# Side-chain changes in a nanobody against a BFN domain

The target was a bacterial BFN domain-containing protein.

Target sequence: MVKRVIEVKVLGFARDKERDAPILLLEEEGEARRVLPIWIGEYEADAIIRGLNNLPYPRPLTHELIVSIIKGLGFELMKVEVTKLVNGTYYANIVLRKDNTIYEIDSRPSDAIALASIVKAPIYVSEDVMESSSIKIDIEENREMDVRKYLRNVNPEDFGETEL

Starting nanobody, numbered sequentially along the chain: EVQLVESGGGLVQPGGSLTLSCAASGSNFGYYDFAWYRQAPGKKRELVAGITVARRTNYMDSVKGRFTISRDNAKNSVYLQMNSLRAEDTAVYYCAARLWRDWDDPDYWGQGTLVTVSS

Folding the sequences together gives this model.
């Protein structure tokens, strides 16, 4: 059975001031206006930003090196998917293709999304994760500000994180 | 950490166009969210347009379709293209920056550039 997935884009980031940790904000495309917050690490957030903005680096950093290995071995990074939330931890797959074979590699969402940002691959989230863990915000002039205001009043335990 | 200098303000007729520029100096331009705010005499400063590190944009209702915010990470610059200007757009316009993970209002502000729309 093929699980329904929702395409998302990076909306931006917020900060958990108490944990001093980045929160990645993934927004569903279209009319639904759902936003999935994922607590992630500083280094992974930095890699996502570098990928999104094509920021320069004099030597390959870890996430860029992983992309180089993938491409150097003849694989194509097709997409990434945030697949499930288990005991407060999000799981993701990096979907690779070589010849006629598809490979699914287990990954933290933060790392998977960083790789997708570097190669400009689509990002998906399972419907189950979006329904259980996303927030829906009425359209306002500044969506990331509205999301940030909402997040000030929630218990982080009600959401998932990339973890370690 | 970042200094912001606006330019491009001036006197323009209603219906006209103007491009504001914001030059950012300092490091890590690509790690900031940027916004344009404006303040008319006797009024509170209001958010006009914003752009995130992910290049997602937002606009106040009264400027949607007329104004466009953009960023050029290679030139360390933020722009506000203003078209179909109206008298009520007259204000001092400020460029503002917030580090990508900051929660609160922008930490860094430019000096402002005056835009006057008069018939």
């Amino acid at each position: 059975m093929v699980k329904r997935v929702i395409e998302v884009k990076v909306l931006g980031f917020a900060r958990d001031k108490e944990r001093d940790a980045p929160i990645l904000l993934l927004e569903e495309e279209g009319e639904a206006r759902r936003v999935l917050p994922i607590w992630i690490g500083e280094y992974e957030a930095d890699a996502i930003i570098r990928g999104l903005n094509n920021l320069p680096y004099p030597r390959p950093l870890t996430h860029e090196l992983i992309v180089s290995i993938i491409k150097g071995l003849g694989f194509e990074l097709m997409k990434v998917e945030v697949t499930k939330l288990v005991n407060g931890t999000y799981y993701a797959n990096i979907v690779l293709r070589k010849d006629n074979t598809i490979y699914e590699i287990d990954s933290r969402p933060s790392d998977a999304i960083a790789l997708a940002s570097i190669v400009k691959a689509p990002i998906y989230v399972s419907e189950d994760v979006m329904e259980s863990s996303s927030i829906k915000i009425d359209i306002e002039e500044n969506r990331e500000m509205d999301v940030r205001k909402y997040l000030r009043n929630v218990n982080p335990e009600d959401f998932g994180e990339t973890e370690l | 950490e970042v200094q912001l200098v606006e330019s491009g303000g001036g006197l323009v007729q209603p219906g006209g166009s103007l491009t504001l520029s914001c030059a950012a100096s300092g490091s890590n331009f690509g790690y900031y969210d940027f916004a344009w705010y404006r303040q008319a005499p006797g009024k509170k400063r209001e958010l006009v347009a914003g752009i995130t590190v992910a290049r997602r944009t937002n606009y106040m209702d009264s400027v949607k379709g007329r104004f466009t915010i953009s960023r050029d990470n290679a030139k360390n610059s933020v722009y506000l293209q203003m078209n179909s200007l109206r008298a009520e757009d007259t204000a001092v316009y400020y460029c503002a920056a917030r580090l990508w993970r900051d929660w609160d209002d922008p930490d860094y502000w430019g000096q402002g550039t005056l835009v006057t729309v008069s018939s």

All structures and effects on binding described here were computed, not measured, and reflect how a structure prediction model judged each interface.

## 1. W100K

The first candidate carried W100K in CDR3, and its predicted affinity was far lower than that of the starting design, which served as the reference. The tryptophan had rested against target residues F13, P22, E42, A45 and I49, a mostly nonpolar patch formed by strand and helix residues. With lysine, the model could not place the nanobody reliably. A slender, charged side chain was probably a poor substitute for a broad ring on this surface, even with the acidic E42 nearby.

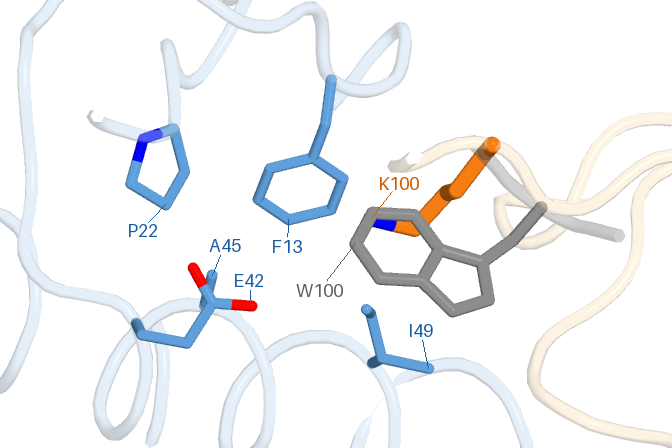
W100K is shown with the old side chain in gray, the new one in orange, and target residues F13, P22, E42, A45 and I49 in blue. These views use one predicted model apiece and draw its polar contacts as dashes; the text counts only contacts that most of the models share.

## 2. W100L

Leucine at the same position, W100L, made the modelled interaction weaker. No dependable binding arrangement emerged, so the new contacts could not be read. Leucine is hydrophobic, which may be why it cost less than lysine, but it is smaller than tryptophan and has no flat face. Nonpolar character alone seemed insufficient for the patch around the target's F13 and I49.

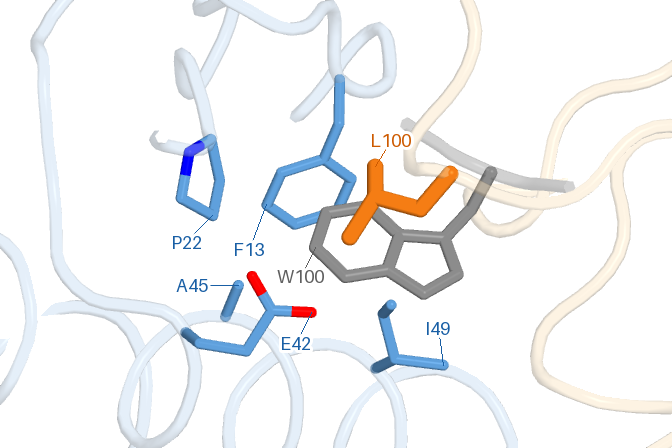
W100L is shown beside target residues F13, P22, E42, A45 and I49.

## 3. R55T

Predicted affinity was about the same after R55T in CDR2. The arginine had only grazed the target's N53, and threonine did likewise. With so little contact, the long side chain and its positive charge apparently had little to contribute. The starting design remained the reference.

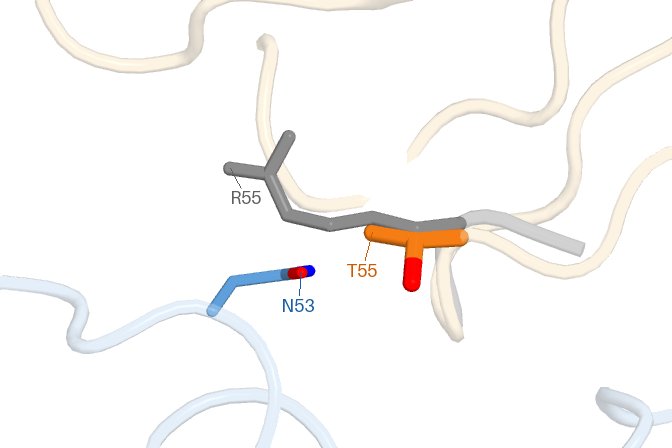
R55T is shown near the target's N53.

## 4. R56N

The neighboring change R56N left the modelled interaction essentially unchanged and was not kept. Arginine had lain against the target's L11 and formed salt bridges with E27 and E29. Asparagine gave up those bridges but still touched L11, and it hydrogen-bonded to the target backbone at V10 and L11. Elsewhere, binder K64 gained a salt bridge with target E141, while binder W103 lost contact with target R148. These gains and losses may have roughly cancelled.

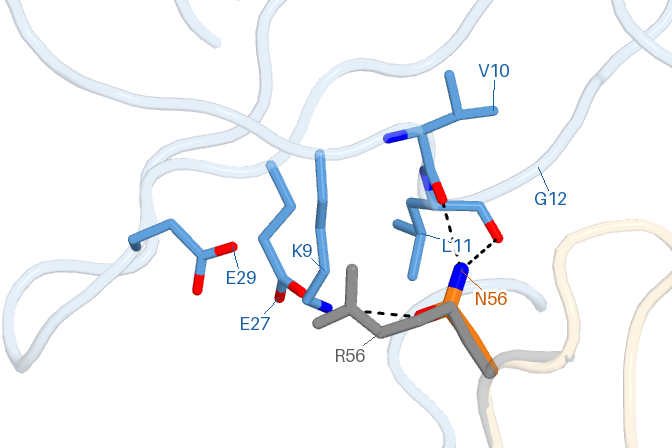
R56N is shown with target residues including V10, L11, E27 and E29.

## 5. W100Y

With W100Y, predicted affinity stayed level with the reference. Tyrosine preserved the contacts with target F13, A45 and I49 and made a hydrogen bond to D46, although it no longer leaned on P22 or E42. Binder T52 also lost its contact with target E144. Set beside lysine and leucine, this result suggested that an aromatic ring was the important feature at position 100. The reference kept its tryptophan.

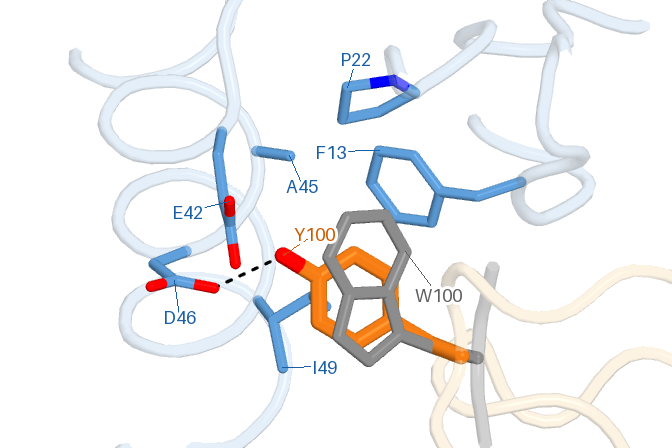
W100Y is shown among target residues F13, P22, E42, A45, D46 and I49.

## 6. R56V

R56V made no appreciable difference to the modelled interaction and was not carried forward. Valine maintained the contact with target L11 but could not form the salt bridges to E27 and E29, while binder R98 gained one with target E144. Arginine, asparagine and valine all touched L11 and fared alike, so the bridges from position 56 looked dispensable. Surface salt bridges often add little because water already stabilizes the separate charges.

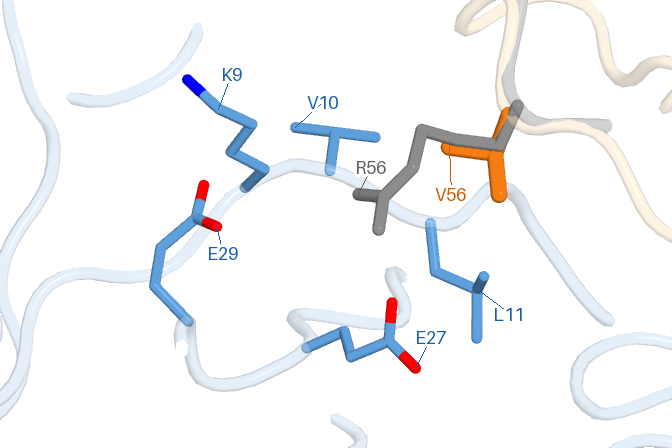
R56V is shown with target residues including L11, E27 and E29.

## 7. T52K

Predicted affinity fell with T52K in CDR2. Threonine had hydrogen-bonded to the backbone of target L11, on a strand, while sitting against E144, on a helix. The lysine candidate had no trustworthy placement. Although lysine could in principle pair with E144, it was probably too long for a site where a short polar group reached the target backbone.

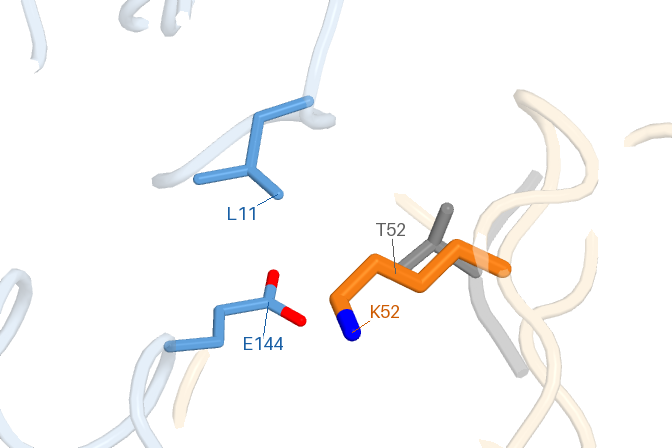
T52K is shown with target residues L11 and E144.

## 8. R55N

Predicted affinity rose with R55N, and this candidate became the reference. Like the arginine before it, the asparagine made only glancing contact with target N53. The one new contact lay elsewhere, between binder R98 and target R148. The contacts did not readily explain the gain, and neither did removal of the charge, since threonine had made no difference. An effect of asparagine on the shape of CDR2 was possible but unproven.

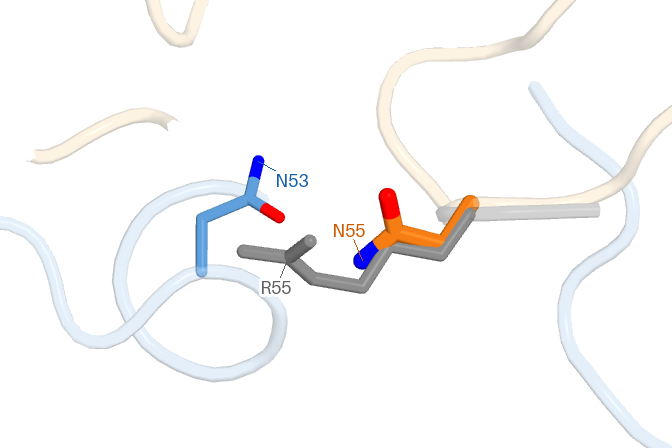
R55N is shown near the target's N53.

## 9. N58T

Added on top of R55N, the CDR2 change N58T left predicted affinity about where it was. In the reference, this asparagine only brushed target N142 and E144, and threonine was just as loosely associated with E141 and N142. Binder D102 gained a backbone hydrogen bond to target R148 without evident benefit. Position 58 appeared peripheral, and the change was not kept.

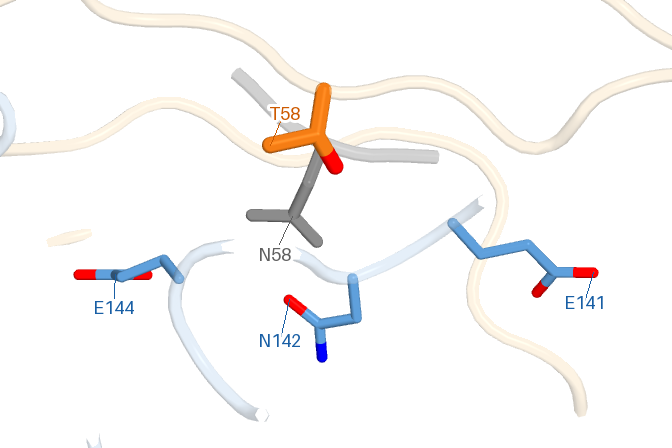
N58T is shown beside target residues E141, N142 and E144.

## 10. R98Q

The modelled interaction was of similar strength after R98Q in CDR3, so the reference stood. Arginine had formed a salt bridge with target E144 but also lain against the like-charged R148. Glutamine instead touched and hydrogen-bonded to target R152, and the nanobody shifted.

Binder A35 and T52 gained contacts with target R148 and V147, respectively, and binder N55 hydrogen-bonded to target N53. In exchange, the binder lost hydrogen bonds from Y31 to target D46 and from T52 to the target's L11 backbone, along with the salt bridge from D33 to target R148. An even outcome thus concealed a considerable rearrangement.

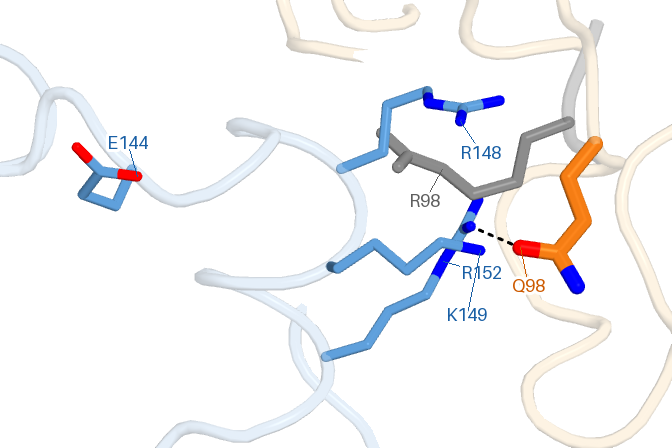
R98Q is shown with target residues E144, R148, K149 and R152.

## 11. V53N

V53N in CDR2 made the modelled interaction much weaker. Valine had nestled against target F13 and I49, both also contacted by binder W100, and had made a backbone hydrogen bond to the target's N53. The model found no convincing complex for this candidate. A polar amide on that nonpolar surface would likely have to shed water without finding replacement hydrogen bonds.

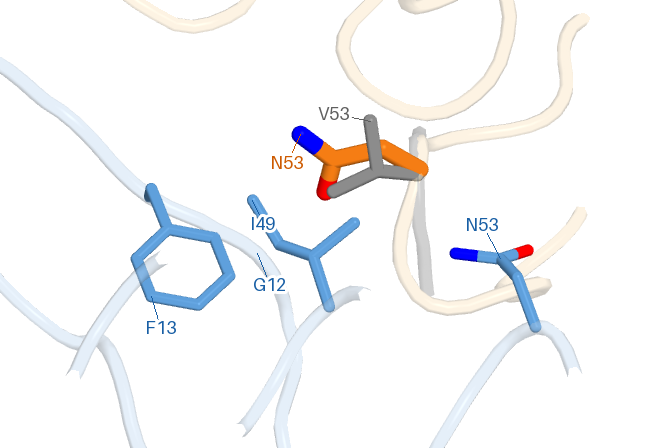
The binder's V53N is shown with the target's G12, F13, I49 and N53.

## 12. R101V

The candidate with R101V in CDR3 had lower predicted affinity. Arginine had formed a salt bridge with target E42 and lain along target R15, with a hydrogen bond joining their backbones. Valine still touched R15 but lacked both polar links, and binder W100 lost its contact with E42. Removing the repulsion between the two arginines apparently did not make up for these losses.

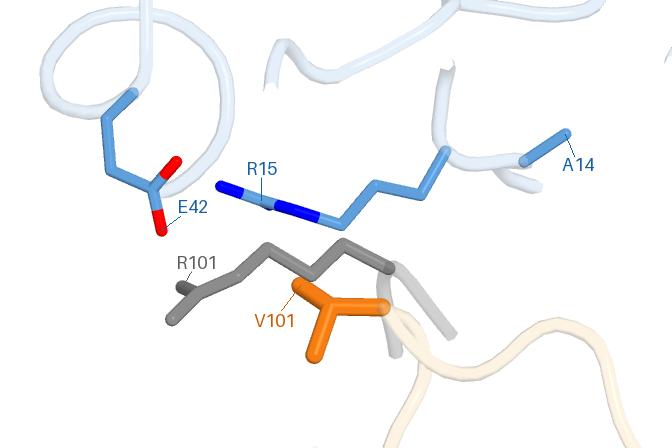
R101V is shown beside target residues A14, R15 and E42.

## 13. Y31K

In CDR1, Y31K weakened the modelled interaction. Tyrosine had covered target D46, I49 and L55 and hydrogen-bonded to D46. Lysine retained only L55 and formed no salt bridge with D46, despite its complementary charge. In CDR3, W100 and R101 also drew away from target E42 and R15, respectively. The ring probably helped to seat the nanobody against the target helix.

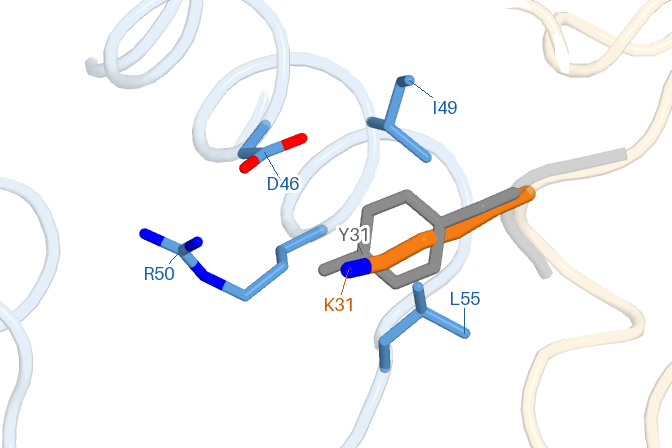
Y31K is shown with target residues D46, I49, R50 and L55.

## 14. R98Y

R98Y lowered predicted affinity. Whereas arginine had engaged target E144 and R148, tyrosine found no consistent partner. The nanobody moved, and its Y31 lost the hydrogen bond to target D46. Glutamine had also caused a shift and broken that bond without a net cost, so the difference may have been that tyrosine brought no compensating contacts along this charged helix.

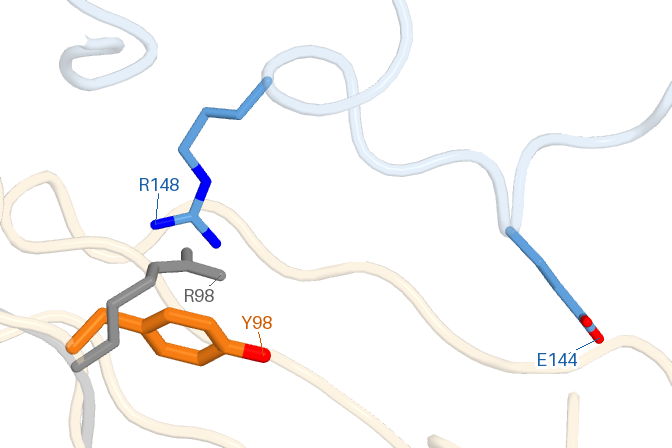
R98Y is shown near target residues E144 and R148.

## 15. A54Y

Predicted affinity was far lower with A54Y in CDR2. The alanine's methyl group had sat against target V10, and with tyrosine the nanobody's position became uncertain. Crowding was the likeliest cause: where a loop runs close to a target strand, a large ring may be unable to fit without displacing its neighbors.

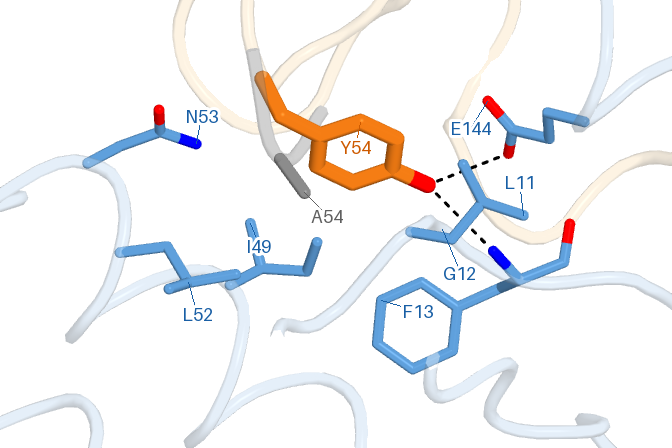
A54Y is shown among target residues including L11, G12, F13, I49 and L52.

## 16. T52N

T52N strengthened the modelled interaction and joined R55N in the reference. Asparagine preserved threonine's hydrogen bond to the target's L11 backbone and its contact with E144, and it added a hydrogen bond to E144. The compact amide seemed able to link strand and helix in a space that had not suited lysine.

Elsewhere, binder K64 gained a salt bridge with target E141, and binder R101 no longer held its charge close to target R15, both of which may have helped. The gain came despite the loss of binder Y31's hydrogen bond to target D46 and of binder R98's packing against target R148.

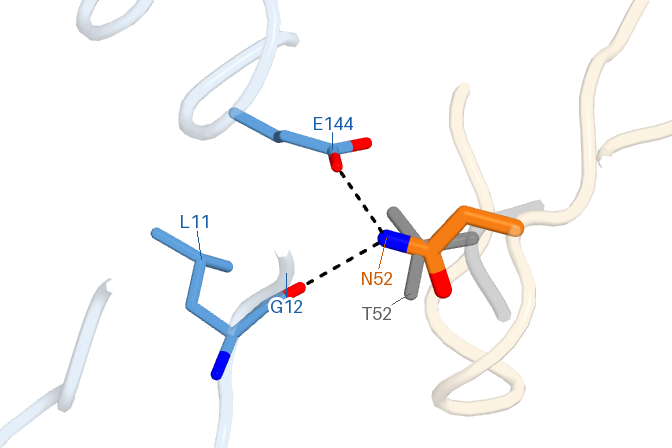
T52N is shown with target residues L11, G12 and E144.

## 17. V53Y

Against the updated reference, V53Y gave a much weaker modelled interaction. Valine's fit against target F13 and I49 gave way to a complex that could not be modelled with any certainty. Tyrosine offers plenty of nonpolar surface, so its bulk was the probable obstacle. Together with V53N, this suggested that the position needed a side chain both compact and hydrophobic, and valine stayed.

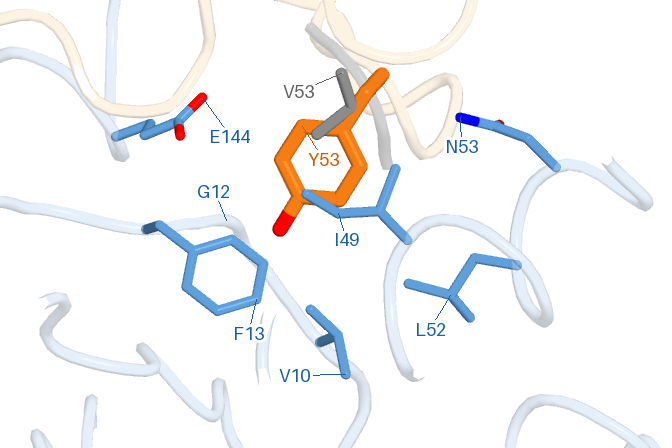
The binder's V53Y is shown among target residues including F13, I49, L52 and N53.

## The best design and what the predictions favored

The best design overall carried T52N and R55N. Its predicted affinity was far higher than that of the starting nanobody, although confidence in its modelled interface was only moderate.

Final sequence: EVQLVESGGGLVQPGGSLTLSCAASGSNFGYYDFAWYRQAPGKKRELVAGINVANRTNYMDSVKGRFTISRDNAKNSVYLQMNSLRAEDTAVYYCAARLWRDWDDPDYWGQGTLVTVSS

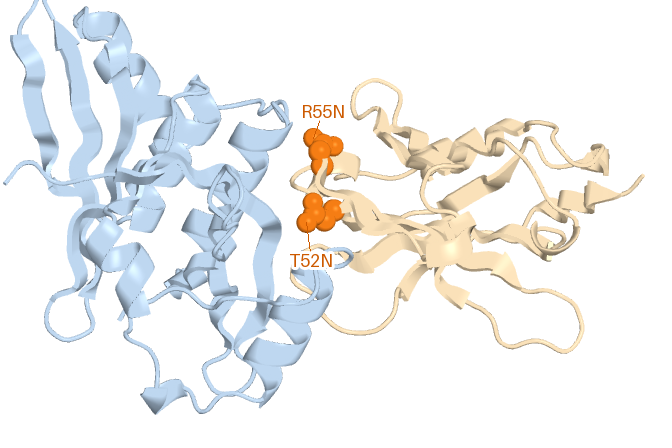
The whole final complex is shown with the target in pale blue, the binder in pale orange and the side chains that differ from the start as orange spheres.

Above all, the predictions favored well-fitted cover for the target's nonpolar patch around F13 and I49. On the binder, that meant an aromatic ring at position 100, either tryptophan or tyrosine, and a compact hydrophobic valine at 53. Tyrosine at 31 completed the cover, with its ring seemingly more important than its hydrogen bond.

Beside the target strand at V10 and L11, the predictions favored small binder residues: alanine at 54 and asparagine at 52, which hydrogen-bonded to both the strand and target E144. Asparagine was also preferred at binder position 55, for unclear reasons, as was arginine at 101, opposite target E42. Binder positions 56 and 58 tolerated the changes tried, and 98 accepted a flexible polar side chain, either arginine or glutamine.

The binder changes to avoid, by these predictions, were lysine at 31, 52 or 100, loss of the ring at 100, a polar amide at 53, valine in place of the salt-bridging arginine at 101, and a bulky ring at 53, 54 or 98.